# A Minibinder on the Helix and Strand of Ribosomal Protein uS11

The surface covered by the binder comprised a helix, a β-strand and the short loop between them, on the bacterial small ribosomal subunit protein uS11. Alanine and glycine left the end of the helix open to close approach, while the strand offered backbone groups for hydrogen bonding. The binder was a 91-residue miniprotein. All structures and effects on binding described here were computed rather than measured, and are best read as plausible estimates.

Target sequence: MPRTRRRSRERKFVPQGRVYIIATFNNTLITFTDPNGDVVSQSSSGAMGFRGSRKKTAFAAQRAGESAARAAITHGMRTVDVMVKGPGNGRESAIRAIAGAGIRVNSISDQTPIPHNGCRPPKRRRV

Starting binder: DLFKERILYDPDLPPIYFEDEDGNRYLLLIFKQYDEGESRIMFNVYRIIGNRMILVASKAVPNPDDSDELTVNVRIYEEDGEVRVDGEIEQ

In silico complex, binder last:
Amino acid sequence: MPRTRRRSRERKFVPQGRVYIIATFNNTLITFTDPNGDVVSQSSSGAMGFRGSRKKTAFAAQRAGESAARAAITHGMRTVDVMVKGPGNGRESAIRAIAGAGIRVNSISDQTPIPHNGCRPPKRRRV
Amino acid sequence: DLFKERILYDPDLPPIYFEDEDGNRYLLLIFKQYDEGESRIMFNVYRIIGNRMILVASKAVPNPDDSDELTVNVRIYEEDGEVRVDGEIEQ
């Protein structure tokens, strides 16, 4: 007799937390945590099976963001601070997907060292 | 006004960056959201301070037709030292 997975419905109430987005050139990793840093949900564009062109990468990041956010919402998550690192094109798509799923994004911390200036970044035209 | 534009919204609209006359930097994020079955268009404004973007204004506008592509008129301004955002869906 197989053991049921009904216990996956047991929920920690985590109304506030953080989401970490690591956006490399070819992959976007999204991890939701509670305030203590314990993982609540995680997804990635690679885990969504997308590879290849930048459009597929951005779309895959959107799908990963939606998946992780929906899981976080089932744990009661309502508000996050976003911690983003890396130059990848999927970071904006992931943030938008998280917000669109109904999670309030109170802040976004960009750990990528691309300061505002008059100098043109080569091709990294992001946030 | 800190920002005033007529924008063609679709699900792929990227974040919009702008500066005020004092050089303060902002990010405007426009997205569709459902709240209790009601479709709405959200306008979130973030102030960029160093490496952080902090939510300083938010507006929800009803989207009764549940449209994914629509024209919006956005006005972002400062009143009494606070950033405010007004958004309207253009008919």
């Amino acid at each position: 007799m197989p053991r049921t997975r009904r216990r996956s419905r047991e929920r920690k109430f985590v109304p506030q937390g953080r989401v970490y987005i690591i956006a490399t050139f070819n992959n976007t990793l999204i991890t939701f945590t509670d305030p203590n840093g314990d993982v609540v949900s995680q997804s990635s564009s690679g885990a969504m099976g997308f590879r290849g062109s930048r459009k597929k990468t951005a779309f895959a990041a959107q799908r990963a963001g939606e998946s992780a956010a929906r899981a976080a919402i089932t744990h009661g998550m309502r508000t996050v601070d976003v911690m983003v690192k890396g130059p990848g094109n999927g970071r904006e798509s992931a943030i938008r997907a998280i917000a669109g799923a109904g999670i309030r994004v109170n802040s976004i911390s960009d750990q990528t060292p691309i300061p505002h200036n008059g100098c043109r970044p080569p091709k990294r035209r992001r946030v | 006004d800190l920002f005033k534009e007529r924008i063609l919204y679709d699900p792929d609209l990227p974040p919009i960056y702008f500066e005020d006359e004092d050089g303060n930097r902002y990010l405007l994020l426009i997205f569709k959201q459902y709240d209790e079955g009601e479709s709405r268009i959200m306008f979130n404004v973030y102030r960029i301070i160093g490496n952080r973007m902090i939510l300083v204004a938010s507006k929800a506008v009803p989207n009764p037709d549940d449209s994914d592509e629509l024209t919006v008129n956005v006005r972002i301004y400062e009143e009494d030292g606070e950033v405010r955002v007004d958004g309207e869906i253009e008919q």

Each round made one substitution in the parent, the best design up to that point, and was compared with it.

## The paired strands and the surrounding sheet

Round 1 tested Y46Q, and predicted affinity was far lower. Tyr46, in the binder's fourth strand, had donated a hydrogen bond to the backbone of target Val105 and rested against both that residue and target Ile108. With glutamine, the binder could not be placed reliably. An amide can also form hydrogen bonds, but it probably lacked the reach and nonpolar surface of the ring.

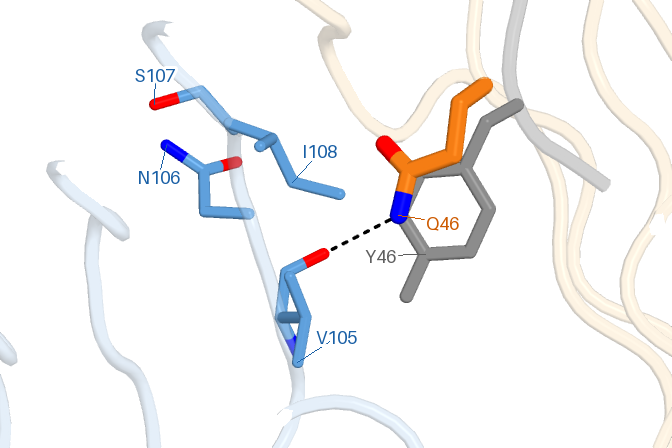
Y46Q is shown with the old side chain in gray, the new one in orange, and target Val105, Asn106, Ser107 and Ile108 in blue. In every panel, a dashed line is a polar contact in that particular model; only those that persist from model to model count as bonds in the text.

R25F, in round 2, was expected to hurt. Arg25, in the binder's third strand, had only grazed target His116, yet replacing its charge with an aromatic ring left the binding geometry uncertain. So marginal a contact did not explain the loss.

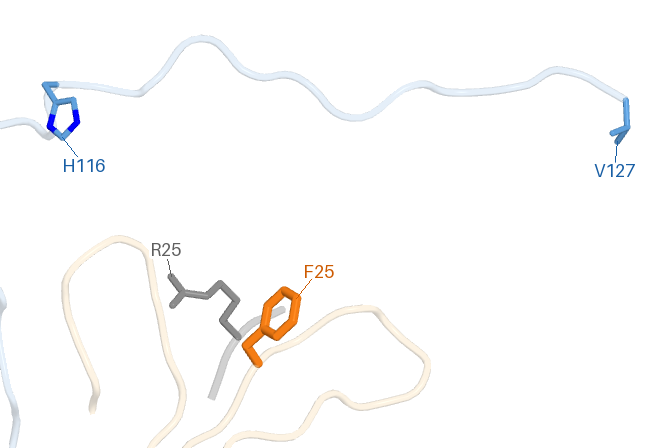
R25F is shown with target His116 and Val127.

In round 3, F31Y lowered predicted affinity. Binder Phe31, also in the third strand, lay over Ala99 and Gly100 of the target helix, and tyrosine kept both contacts. Its added hydroxyl may have been costly to shield from water on this small, largely nonpolar patch.

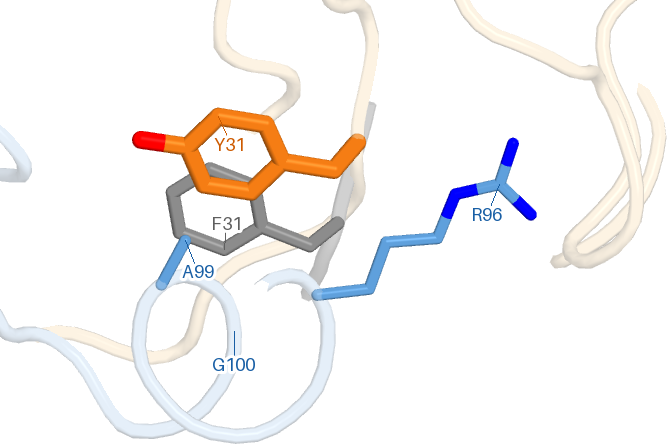
F31Y appears beside target Arg96, Ala99 and Gly100.

Round 4 introduced N51M, which was expected to hurt severely. From the loop before the binder's fifth strand, Asn51 had hydrogen-bonded to the backbone of target Asp110 through both its main chain and its side chain. No convincing complex emerged with methionine, which could not replace the amide's bond and may also have suited the turn less well.

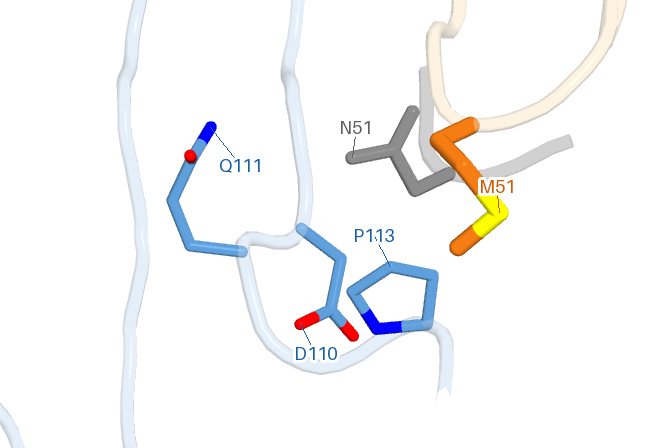
N51M is drawn with target Asp110, Gln111 and Pro113.

With L55H in round 5, predicted affinity fell steeply. Leu55, in the binder's fifth strand, had nestled against target Arg104 and Asn106 and shared a backbone hydrogen bond with the latter. The histidine variant had no well-defined bound position. Even polar residues present methylene groups, and leucine probably matched these better than a flat, polar imidazole.

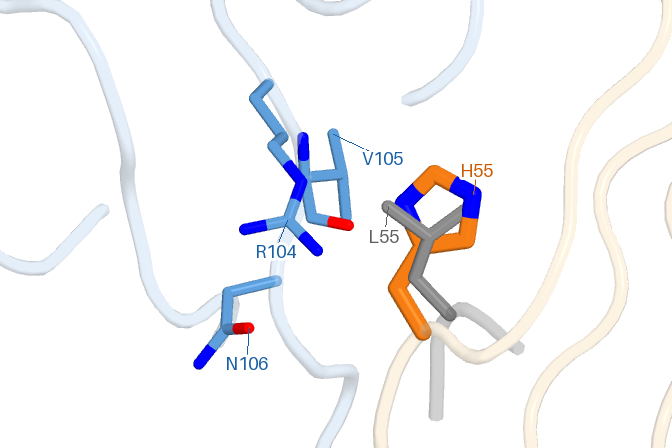
L55H is shown against target Arg104, Val105 and Asn106.

Round 6, M53R, gave a much lower predicted affinity. Met53, on the same binder strand, had paired backbones with target Ile108 and leaned against that residue. Arginine left the docking unresolved, presumably because a charged group made a poor neighbour for isoleucine.

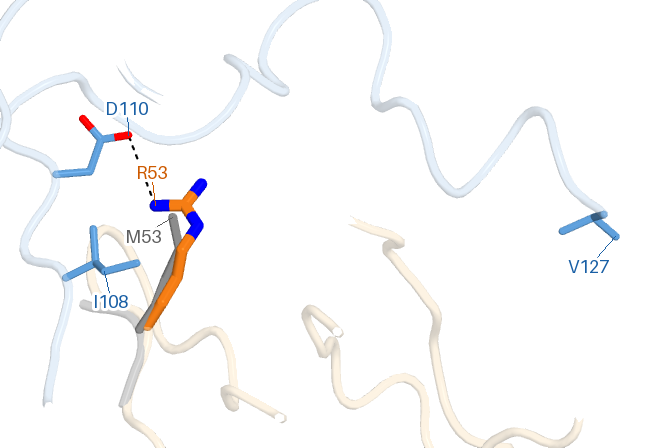
M53R appears with target Ile108, Asp110 and Val127.

## The binder's N-terminal loop and second strand

L13D, in round 7, was expected to hurt greatly. Binder Leu13 had hydrogen-bonded to target Arg96 through its loop backbone. Aspartate might seem a natural partner for arginine, but the variant could not be positioned with any certainty. A backbone contact alone did not account for this; the shape of the loop may have depended on leucine.

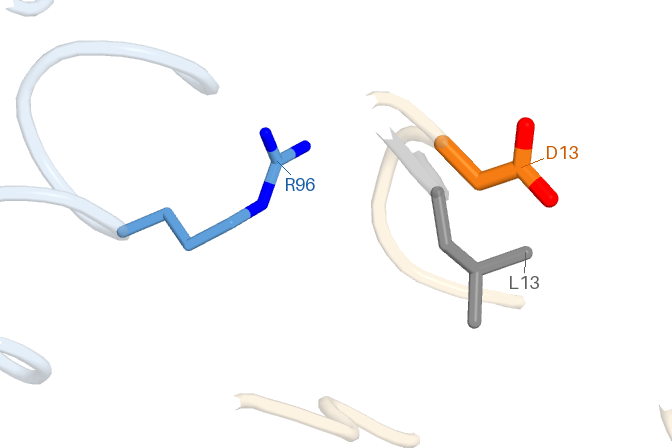
The L13D variant is laid onto the earlier design's pose, with target Arg96 drawn.

Predicted affinity was lower for E19R in round 8. Glu19, in the binder's second strand, had no persistent partner on the target, although reversing its charge made the modelled complex unreliable. The contacts offered no explanation, but added positive charge may have been unfavourable near so arginine-rich a target.

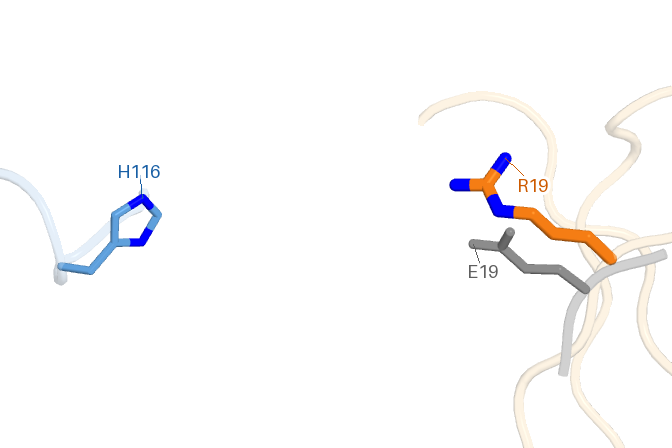
E19R is shown with target His116.

## The sheet face and its margins

Round 9 tested M53Y, and predicted affinity was higher. Like methionine, the binder's new tyrosine kept the backbone hydrogen bond to target Ile108 and lay against that residue. Since the partners were unchanged, the gain plausibly came from a broader, stiffer surface on the isoleucine, a reading consistent with the poor result for flexible, charged arginine. This variant replaced the starting design as the parent.

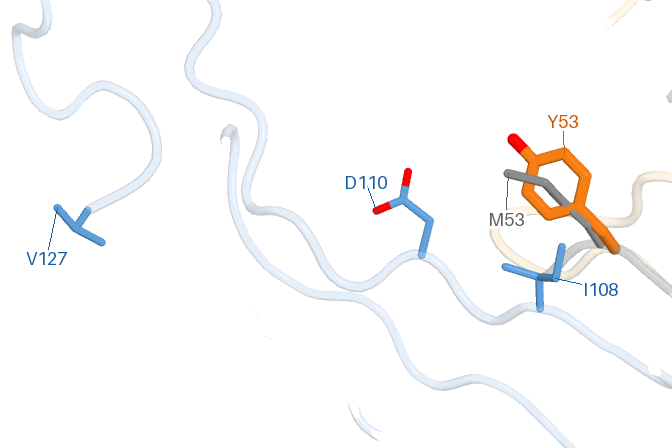
M53Y is drawn with target Ile108, Asp110 and Val127.

D35L, in round 10, was expected to help. Asp35, in the binder's third strand, had made no lasting contact, whereas leucine just reached Gly102 in the target loop. That light touch may have mattered less than removing a carboxylate from the rim or supplying a residue better suited to a strand. D35L was carried forward alongside M53Y.

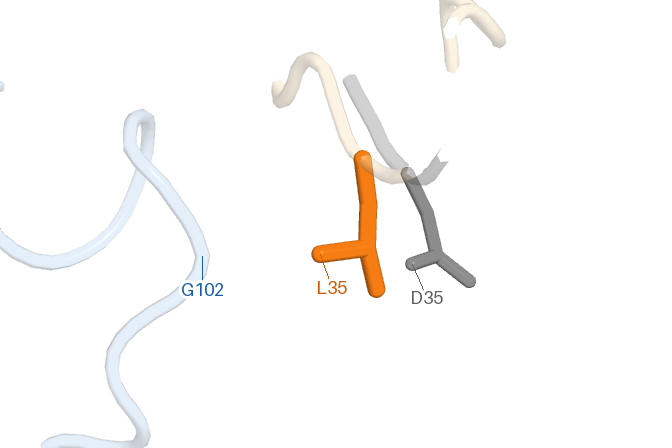
D35L appears next to target Gly102.

In round 11, R52P reduced predicted affinity. Arg52, in the binder's fifth strand, had only skimmed target Ser107, Ile108 and Ser109, and proline sat more closely against the two serines. Binder Asn51 gained a hydrogen bond and packing with target Ser109 but lost its backbone pairing with target Asp110, while binder Phe31 lost contact with target Arg96. Proline's constrained backbone probably distorted the strand pairing by more than the new contacts could repay.

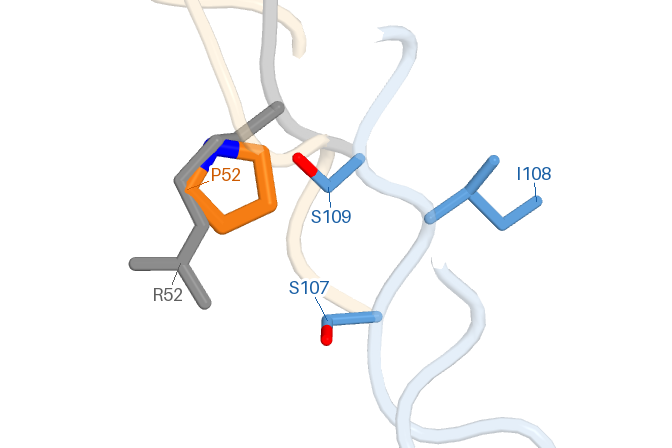
R52P is shown along target Ser107, Ile108 and Ser109.

Round 12 brought L27M, which raised predicted affinity. Leu27, in the binder's third strand, had not consistently reached the target, but methionine brushed target Ile108. The longer, unbranched chain may have extended the nonpolar cover around that residue, although the contact was faint. L27M joined M53Y and D35L in the parent.

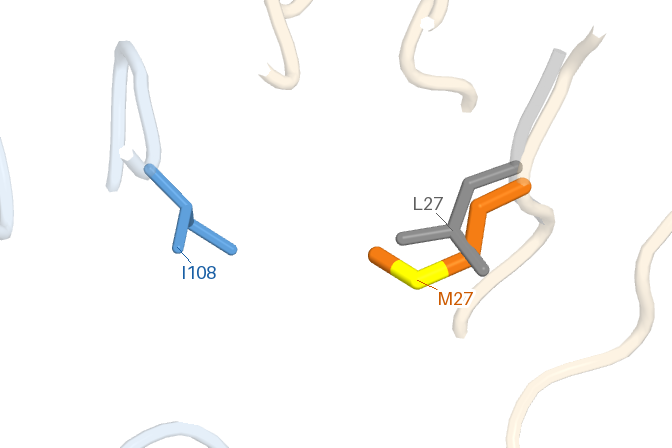
L27M is drawn with target Ile108.

## The target helix and adjoining loop

Q33N, in round 13, was expected to hurt badly. Gln33, in the binder's third strand, had hydrogen-bonded to the backbone of target Ala99 and lain across target Gly100 and Gly102. Asparagine kept only the Gly100 contact, and neighbouring binder Tyr34 lost its backbone hydrogen bond to that glycine. The same amide on a chain one methylene shorter apparently could not span the gap.

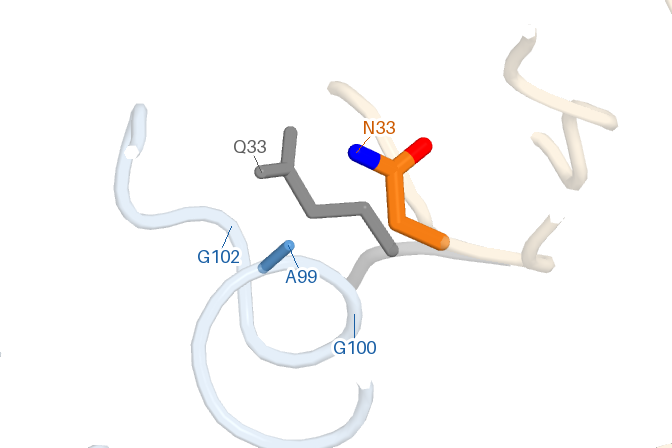
Q33N appears with target Ala99, Gly100 and Gly102.

Round 14, L29W, left predicted affinity about the same. Leu29, on the same binder strand, had scarcely met target Arg96, whereas tryptophan pressed against Ile95, Arg96 and Ala99 of the target helix. Binder Phe31, however, lost its contact with target Gly100. The indole seemed to trade one patch of packing for another, and the parent was retained.

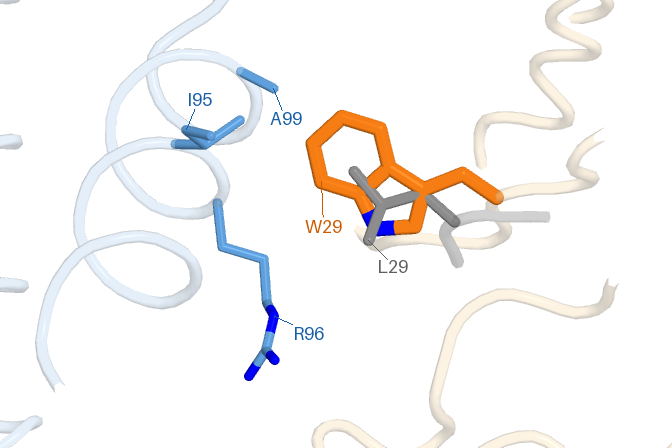
L29W is shown against target Ile95, Arg96 and Ala99.

Predicted affinity was far lower after L55A in round 15. The binder's alanine preserved the backbone hydrogen bond and packing with target Asn106 but no longer reached target Arg104. This suggested that backbone pairing was insufficient here without a side chain large enough to cover the arginine.

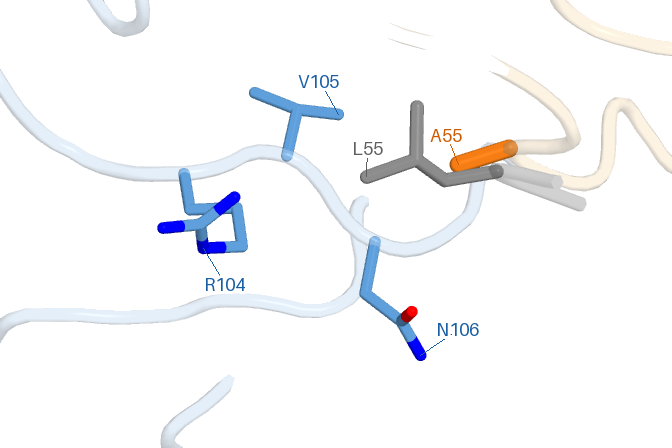
L55A is drawn beside target Arg104, Val105 and Asn106.

In round 16, P15D was expected to make little difference. Pro15, in the binder's N-terminal loop, had rested on target Glu92. Aspartate kept that contact and formed a salt bridge with target Arg96, but it also brought negative charge close to the glutamate. Attraction and repulsion may have cancelled, and the parent kept proline.

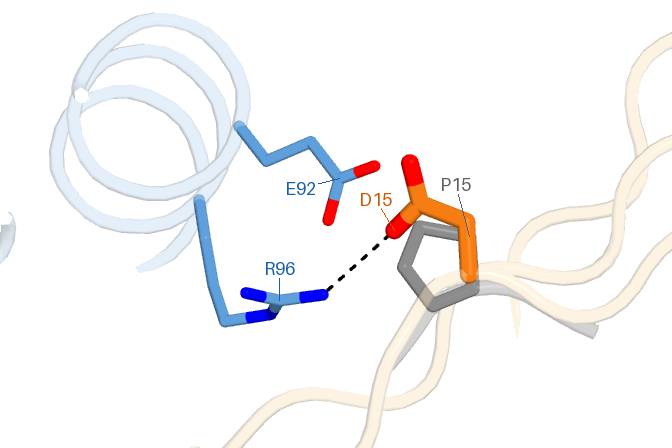
P15D appears with target Glu92 and Arg96.

Round 17 tested Y34L, with essentially no change in predicted affinity. Tyr34, in the binder's third strand, had shared a backbone hydrogen bond with target Gly100, while leucine made only glancing contact with target Gly100 and Ala101. Neither the ring nor that bond appeared essential, which pointed to the glutamine's own contacts as the larger loss in Q33N. The substitution was not retained.

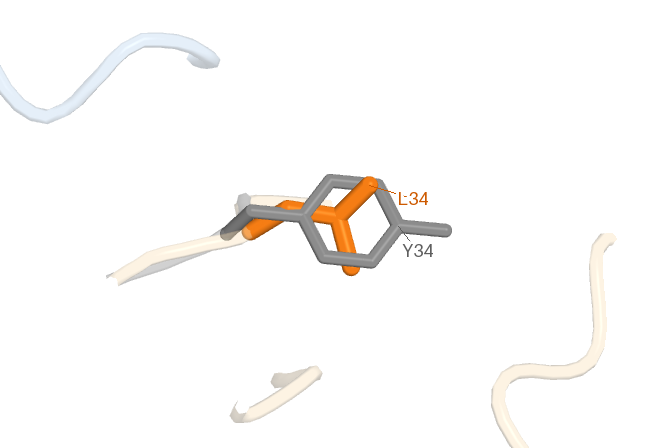
Y34L is shown with the old binder laid onto the new pose and no target residue near enough to draw.

L55N, in round 18, was expected to hurt. The binder's asparagine kept the backbone bond and packing with target Asn106, and it replaced leucine's packing against target Arg104 with a hydrogen bond. Binder Tyr34 also lost its backbone bond to target Gly100. Taken with histidine and alanine, the result suggested that this site preferred aliphatic bulk to a polar partner.

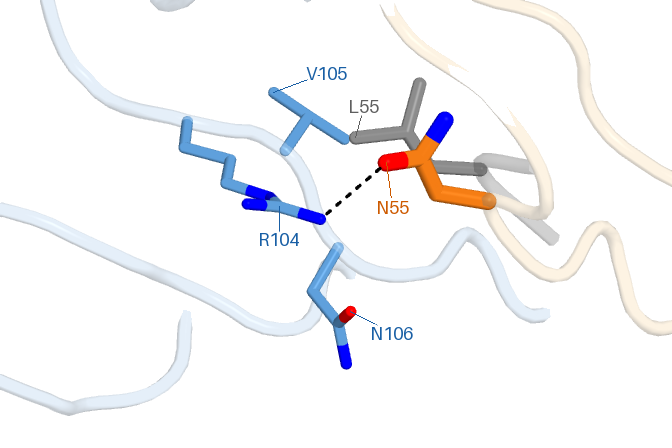
L55N is shown with target Arg104, Val105 and Asn106.

## The interface as a whole

The best design was M53Y+D35L+L27M. Its predicted affinity was far higher than that of the starting binder, and its interface was modelled with confidence.

Final binder: DLFKERILYDPDLPPIYFEDEDGNRYMLLIFKQYLEGESRIMFNVYRIIGNRYILVASKAVPNPDDSDELTVNVRIYEEDGEVRVDGEIEQ

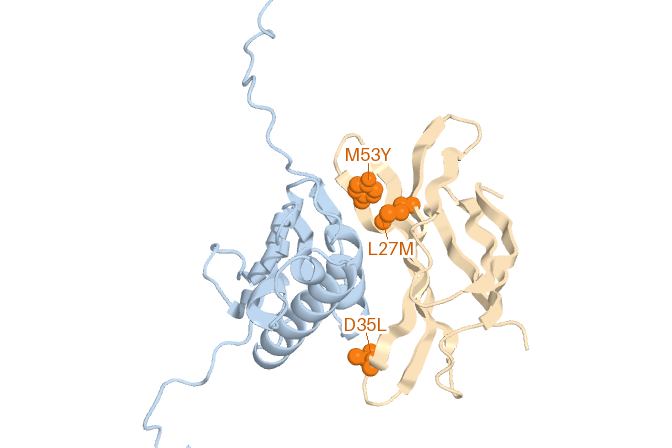
The whole final complex is shown with the target in pale blue, the binder in pale orange, and the side chains of M53Y+D35L+L27M as orange spheres.

The predictions favoured a binder that paired its backbone with target Asn106, Ile108 and Asp110 through positions 55, 53 and 51. The preferred side chains were aliphatic leucine at 55, aromatic tyrosine at 53 and hydrogen-bonding asparagine at 51, supported by binder Tyr46 reaching the backbone of target Val105. Against the target helix, they favoured an unsubstituted phenyl ring at binder position 31 and the full length of glutamine at 33. Methionine at 27 and leucine at 35 suited the binder's margins, while positions 15, 29 and 34 each tolerated the one alternative tried.

The changes to avoid in the binder, by the same predictions, were proline within the pairing strand, arginine facing target Ile108, a small or polar residue at 55, and side chains unable to maintain the hydrogen bonds from 33, 46 and 51 to the target backbone. Binder Leu13, Glu19 and Arg25 were also better kept than replaced as tested, despite their sparse contact with the target.